# Reshaping a minibinder's interface with a carboxymuconolactone decarboxylase-like protein

Target, a bacterial carboxymuconolactone decarboxylase-like domain-containing protein: MSRPRPYSSTVTVPLPSDDQLRAALGDGYDSDRALNVVKMFAGTGDFLPALIGMVRAIFGADDIDAQHRETIILRAASLLNVPYEWQANEQMAQNAGLTADQIERLAADGPVEGAGAEFDLLAAATDEMLTSATLTDGTLQRLMDVFGVQTTRRYIVTISWFSLLSLFLNATRVPLETTDKIGSRTSPLE

Starting minibinder, 89 residues: SKKYLKNFLFFLKILGLMDEESEKKLEELFDKIEDEEIKKKVIKLNSKKGFDKLDIKELGDVAAKGPEALIKYLIKKAEEFDAEEKRRR

Here is the predicted structure of the unmutated complex.
Amino acid sequence: MSRPRPYSSTVTVPLPSDDQLRAALGDGYDSDRALNVVKMFAGTGDFLPALIGMVRAIFGADDIDAQHRETIILRAASLLNVPYEWQANEQMAQNAGLTADQIERLAADGPVEGAGAEFDLLAAATDEMLTSATLTDGTLQRLMDVFGVQTTRRYIVTISWFSLLSLFLNATRVPLETTDKIGSRTSPLE
Amino acid sequence: SKKYLKNFLFFLKILGLMDEESEKKLEELFDKIEDEEIKKKVIKLNSKKGFDKLDIKELGDVAAKGPEALIKYLIKKAEEFDAEEKRRR
């Protein structure tokens, strides 16, 4: 597998209008700052609060390391060929402290190796869940040994959520961002 | 404590509700809060349960009024959330 490829489809789900987005997000809404995935989420109507809530729960979890989270996201984007997710999260992965070498390895055509023991494990779990819809006993046991039972549940939810997001992004063909809406934020650990 | 505030402000940015200038101003206003118990309540509001109590459209409408209005709103919501949590005992 390689870095995700651009969309080739001519049929898309359009983003909501700015008027519809302002009605959903409030008068503070700025089309130049809002991510296109958020715009598409807002187009689902009353699913929006639940969708944002899930993203916030995962990004706010104290036991889910930011580098681990970005590992899962980038690996899923590579496996499922999700250009929006890869483009949006390559920057956040660098901001979280993943090296260019680690990020390149997450696009590998085979098992991820050499990115670091925990990174390789989480990439393997992502591979298994996305290709086989489950975990092998070995990977599941290793996750619990390394992270503990509760954090393993939370990583499994994280993989599942970003798989859902990957399907949504690709099926709707959420437009790639043409400006830097993430910025040069340093790691939350600074 | 600032990690939680920065994480919350980042989510406001990706929702399109916060620019970098307003973010910086909001951080300055938060730092100027003298009452440490109020600061703790605002940080607690950023928890999963606290954030679930915030109406996204209402938050966006307040954000449009600027960071001073937003910090006052967050303090109010944090106090409401804290009072609700204490009543569950």

The site has a nonpolar middle, including target L25, L35, V38, L48, I52, V55 and F59, bordered by charged residues such as D27, R33, R56 and R185. The binder covers it mainly with helix 1, the following loop, and helices 4 and 5.

All structures and outcomes here are computed, not measured. Each candidate is built on the working design, the best so far, and compared with it.

## The patches around target L25 and R56

Engineered into the working design, K57L is predicted to loosen binding sharply. Binder K57, in helix 5, rests against target A23, and the leucine variant yields no reliable bound model. Leucine could in principle make a similar contact, so that interaction alone does not explain the loss. K57 stays.

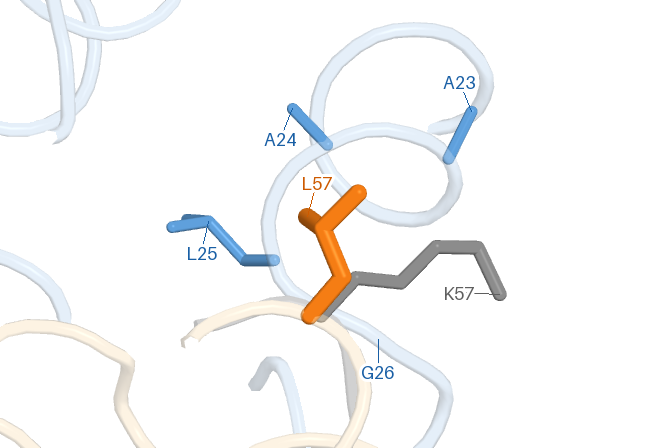
K57L overlaid on the earlier design's pose, with the old side chain gray, the new one orange, and target A23, A24, L25 and G26 blue. In every panel, a dashed line is a polar contact in that particular model; the text goes by what most predictions agree on, which may be fewer bonds.

Against the working design, L17I/N46T likely wins on predicted binding. In the binder's loop, L17 lies against target L25 and G28, and isoleucine keeps both while also reaching Y29. In helix 3, binder residue 46 hydrogen-bonds to target R56 through its backbone, whether it is asparagine or threonine. Isoleucine branches closer to the backbone and may fit the target loop more snugly, but neither replacement is tested alone. Both are carried forward.

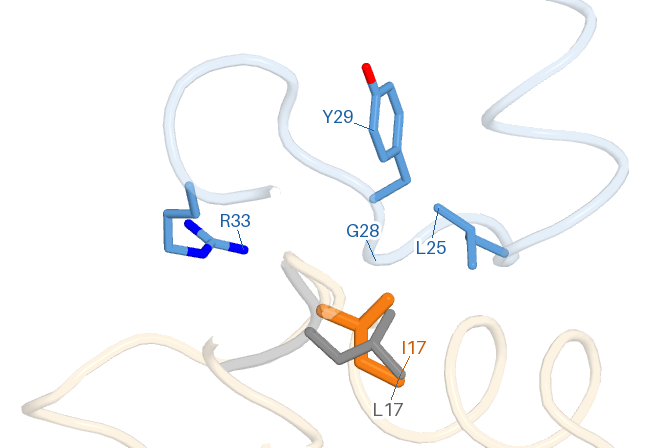
L17I beside target L25, G28, Y29 and R33.

F51L/D61L leaves the binder's modelled hold on the target much looser. Binder F51, in helix 4, sits against target I52 and R56. Binder D61, in helix 5, hydrogen-bonds to the backbone of target D27 despite their like charges. With both replaced, no dependable pose emerges. Leucine would relieve the repulsion at 61, but its side chain cannot hydrogen-bond, and at 51 it offers less surface than a ring. Either could be responsible, and the pair is dropped.

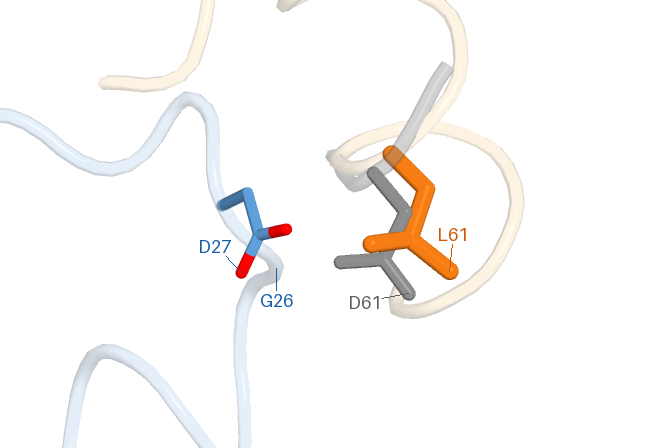
D61L beside target G26 and D27.

The binder with F11H is a weaker predicted hit than the working design. Binder F11 projects from helix 1 onto target V55 and R56, whereas histidine retains only R56. Its smaller, more polar ring is probably a poorer partner for the valine's methyl groups. F11 stays.

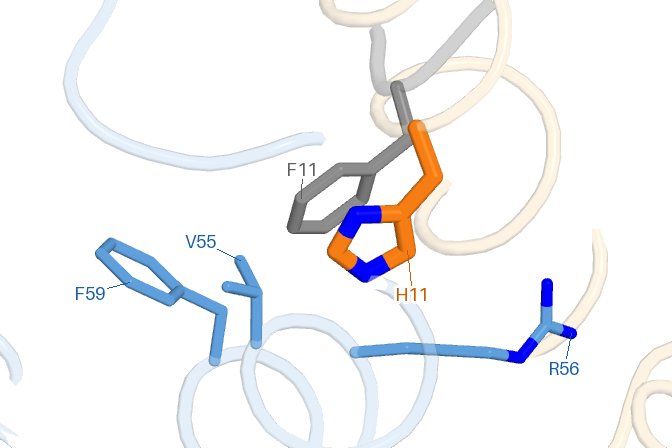
F11H with target V55, R56 and F59.

The I56V variant probably binds worse, according to the prediction. Binder I56, in helix 5, nestles against target L25 and L48, while valine only grazes L25. Valine keeps the branching but is a carbon shorter, and nonpolar packing depends on close approach, so lost reach is the likely cause. I56 is retained.

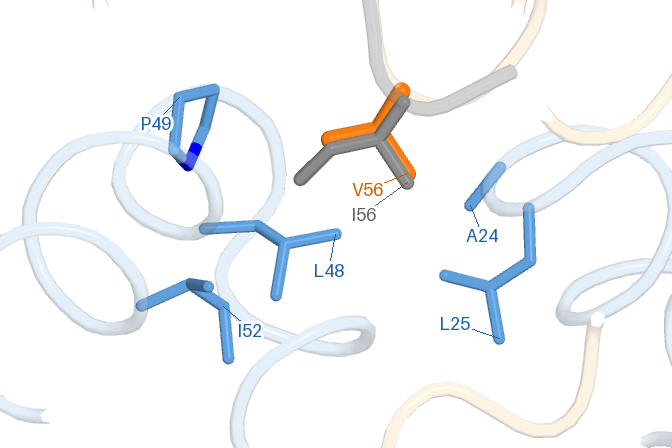
I56V facing target A24, L25, L48, P49 and I52.

For E23A/I56L, we'd expect binding on par with the working design's. Alanine removes the salt bridge from binder E23, in helix 2, to target R185. Leucine at binder position 56 keeps target L48 and trades L25 for P49. Elsewhere, binder N7 gains a hydrogen bond to target R56 and contact with P188. Both replacements may be harmless, or a gain may offset a loss. Neither is adopted.

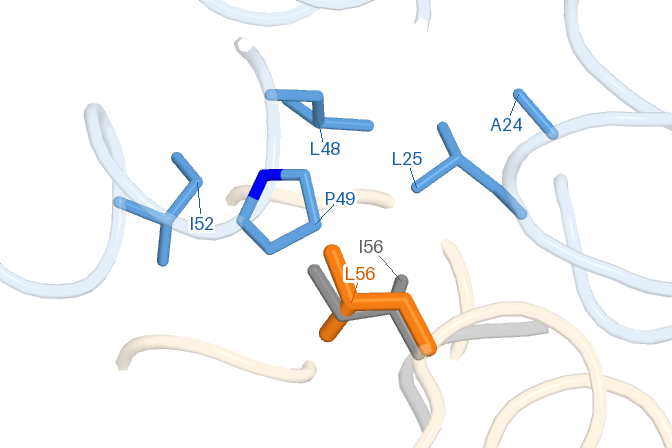
I56L facing target A24, L25, L48, P49 and I52.

## Helix 1 and the adjoining loop

Introducing I14Y/D61R is predicted to loosen binding greatly. Binder I14, at the end of helix 1, meets target L35 with both its side chain and a backbone-to-backbone hydrogen bond. The candidate cannot be placed on the target with confidence. Tyrosine may be too bulky for such close quarters. Arginine at binder position 61 complements the charge of target D27, but may forfeit aspartate's hydrogen bond to its backbone. The effects cannot be separated, and both replacements are discarded.

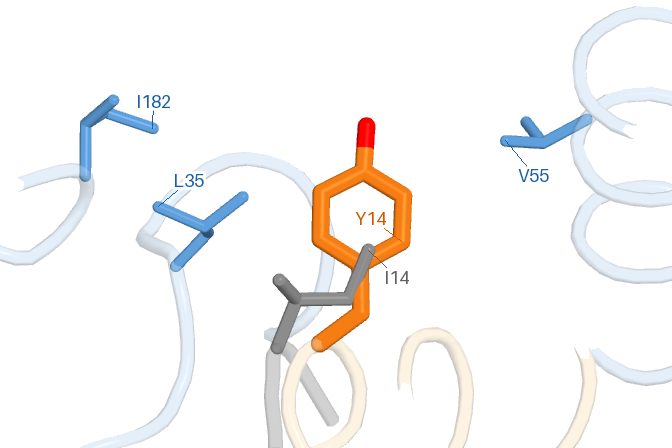
I14Y with target L35, V55 and I182.

N7I likely beats the working design on computed binding. At this stage binder N7, in helix 1, only brushes target R56 and G60, whereas isoleucine settles against target F59 and P188. Its neighbors gain too: binder Y4 hydrogen-bonds to target D62, binder F10 meets target F59, and binder K13 hydrogen-bonds to the backbone of target I182. Exchanging an underused polar group for a nonpolar one plausibly seats the whole helix better. N7I joins the working design.

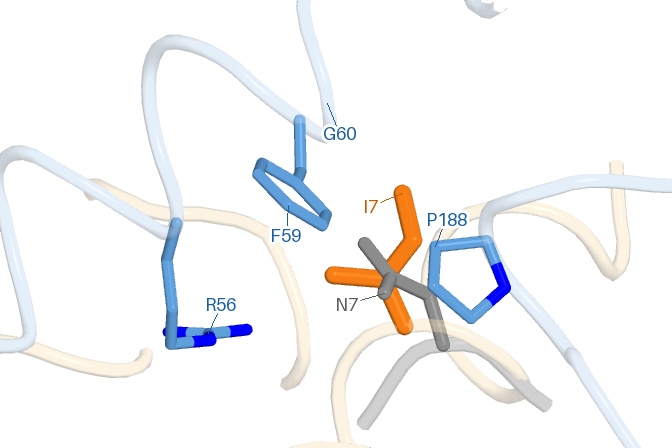
N7I among target R56, F59, G60 and P188.

M18D/D19E leaves the predicted hold far looser. In the binder's loop, M18 makes glancing contact with target R33 and D19 lies against it. More negative charge beside an arginine looks attractive, yet the candidate has no trustworthy bound arrangement. Adjacent acids might repel each other or reshape the loop, though no contacts are available to confirm this. The pair is set aside.

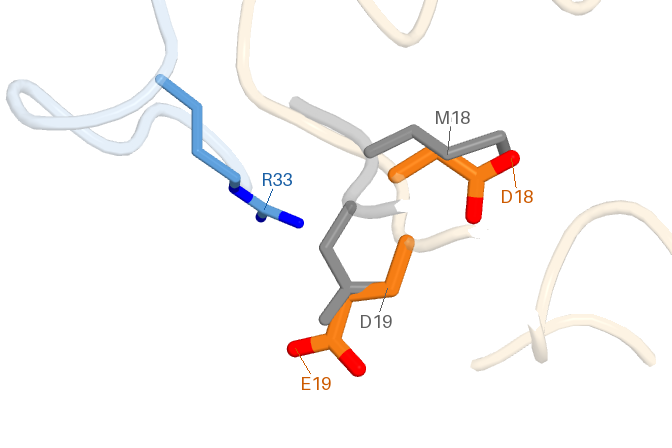
M18D and D19E near target R33.

## Helix 4 and the contacts around target L35

With K48P, the binder is a stronger predicted hit than the working design. Binder residue 48, in helix 4, rests on target A57 as either lysine or proline. Meanwhile, binder Y4 loses its hydrogen bond to target D62, and binder F10 loses contact with target F59. The contacts therefore do not explain the gain. Proline restricts the backbone and is often well tolerated near the start of a helix, so it may steady this segment. K48P is carried forward.

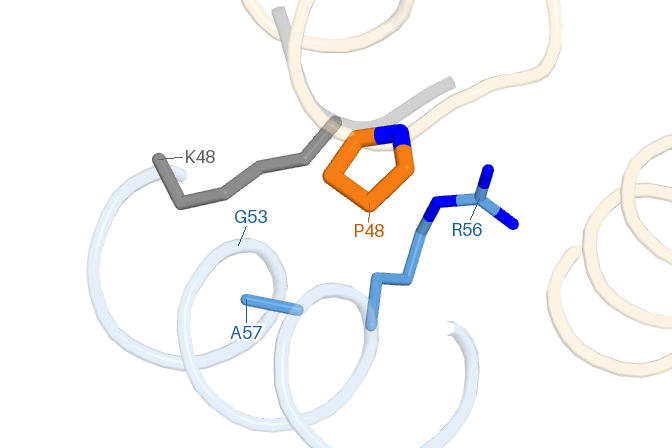
K48P beside target G53, R56 and A57.

The I14L variant probably binds worse, as modelled. Binder I14 now touches both target L35 and V38. Leucine preserves the packing and backbone hydrogen bond with L35 but loses V38, and a new salt bridge from binder E20 to target R185 evidently does not compensate. Because the two side chains are isomers, the result suggests that shape matters here as well as hydrophobicity. I14 stays.

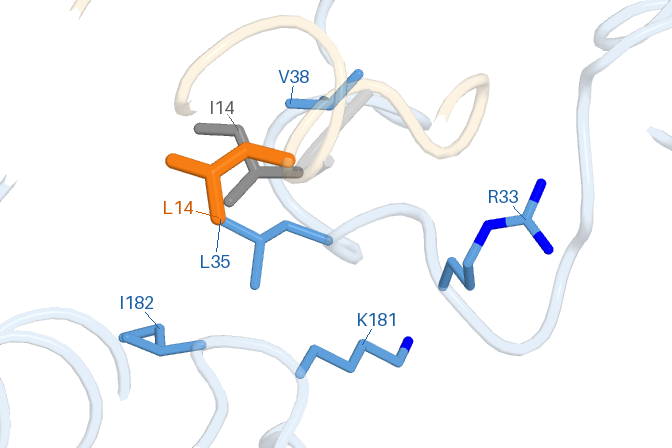
I14L with target R33, L35, V38, K181 and I182.

For D52E, we'd expect weaker binding than the working design's. Binder residue 52, in helix 4, makes no lasting target contact as either acid, so the interface offers no explanation. The shorter aspartate might support the binder's local fold, but that is conjecture. D52 is kept.

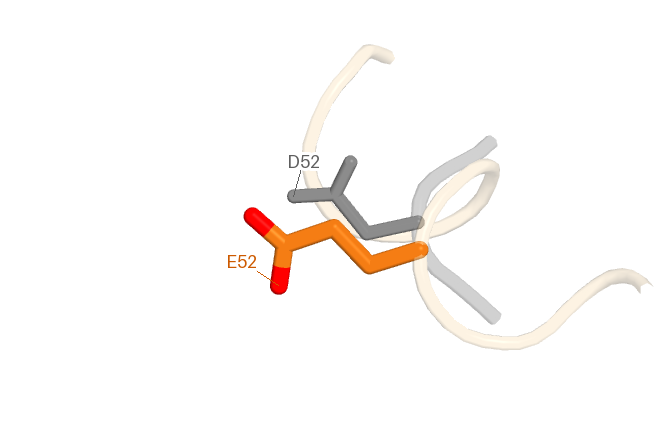
D52E, with no target residue close enough to be drawn.

Built into the working design, I14V/I56N is predicted to weaken binding severely. Binder I14 covers target L35 and V38, and binder I56 covers target L25, L48 and P49. With the first shortened and the second made polar, no convincing complex is found. Eroding both nonpolar contacts is a plausible cause, consistent with the earlier single replacements at these positions, although each one's share is unknown. Both isoleucines remain.

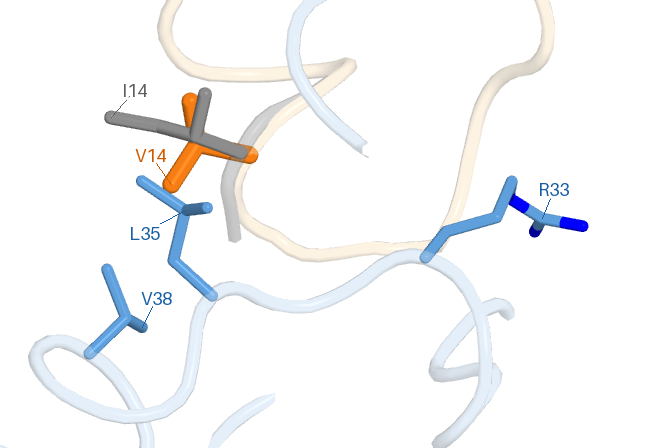
I14V overlaid on the earlier design's pose, with target R33, L35 and V38.

Against the working design, P48W likely loses on predicted binding, and by a wide margin. Tryptophan gives up proline's contact with target A57 and merely skims R56. Helix 1 changes as well: binder K3 gains target L189, binder F10 swaps target M92 for R185, and binder L15 loses target V38. Since both lysine and proline reach A57, the broad, rigid ring may fit poorly and shift the binder across the site. P48 stays.

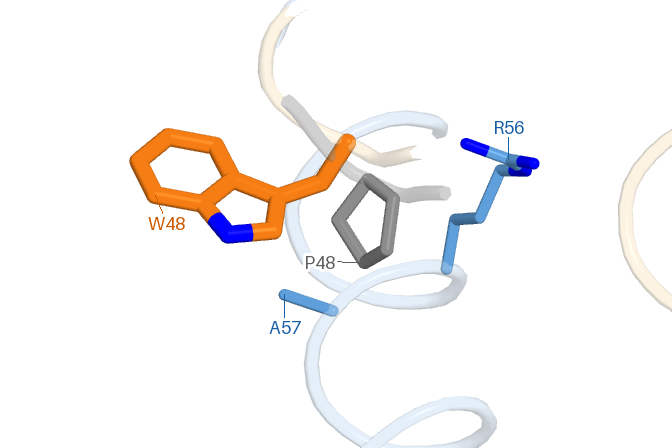
P48W beside target R56 and A57.

M18L leaves the computed hold about as it was. Methionine and leucine at this binder loop position both make only faint contact with target R33. Binder K3 gains a hydrogen bond to the backbone of target A61, with no clear benefit. Such a peripheral side chain seems to tolerate a conservative exchange, and the working design keeps M18.

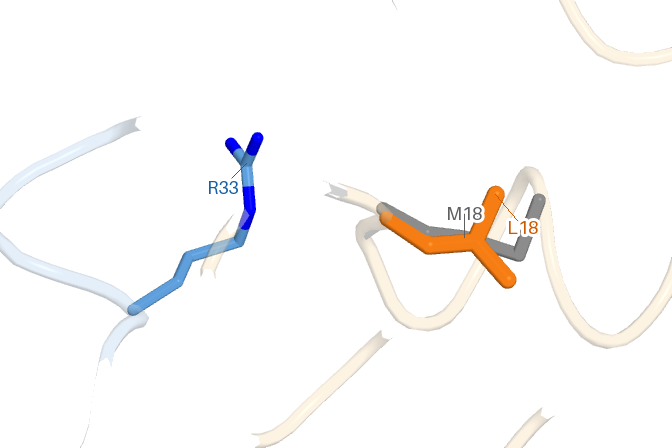
M18L near target R33.

## The whole interface

The best design carries N7I/L17I/N46T/K48P. Its interface is modelled with confidence, and it is predicted to bind far better than the starting minibinder.

Final sequence: SKKYLKIFLFFLKILGIMDEESEKKLEELFDKIEDEEIKKKVIKLTSPKGFDKLDIKELGDVAAKGPEALIKYLIKKAEEFDAEEKRRR

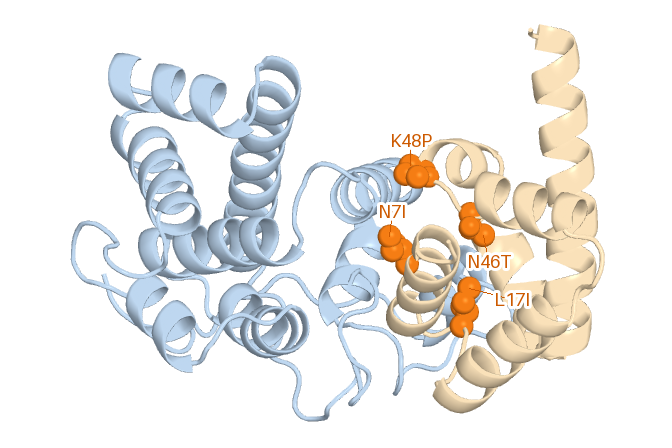
The final complex, with the target pale blue, the binder pale orange, and side chains that differ from the start as orange spheres.

For this target, the predictions favor closely fitted nonpolar side chains. On helix 1, that means isoleucine at binder position 7 against target F59 and L189, phenylalanine at 11 against target V55, R56 and F59, and isoleucine at 14 against target L35 and V38. Binder position 56 favors enough nonpolar reach for target L25, L48 and P49. Isoleucine supplies it, and leucine may also serve. Proline is preferred at binder position 48, beside target A57, while I17 and T46 are supported as a pair.

The best model also retains binder L15 and F51 against target I52, backbone hydrogen bonds from binder G16 and G60 to target D30 and G28 respectively, and helix 2 glutamates beside target R185, although none is tested alone.

The predictions argue against histidine at binder position 11, leucine at 14, valine at 56 and tryptophan at 48. They also favor leaving binder D52 and K57 in place despite their sparse contacts, and they counsel caution with simple charge matching, since the paired replacements that add complementary charge near target D27 or R33 fare far worse.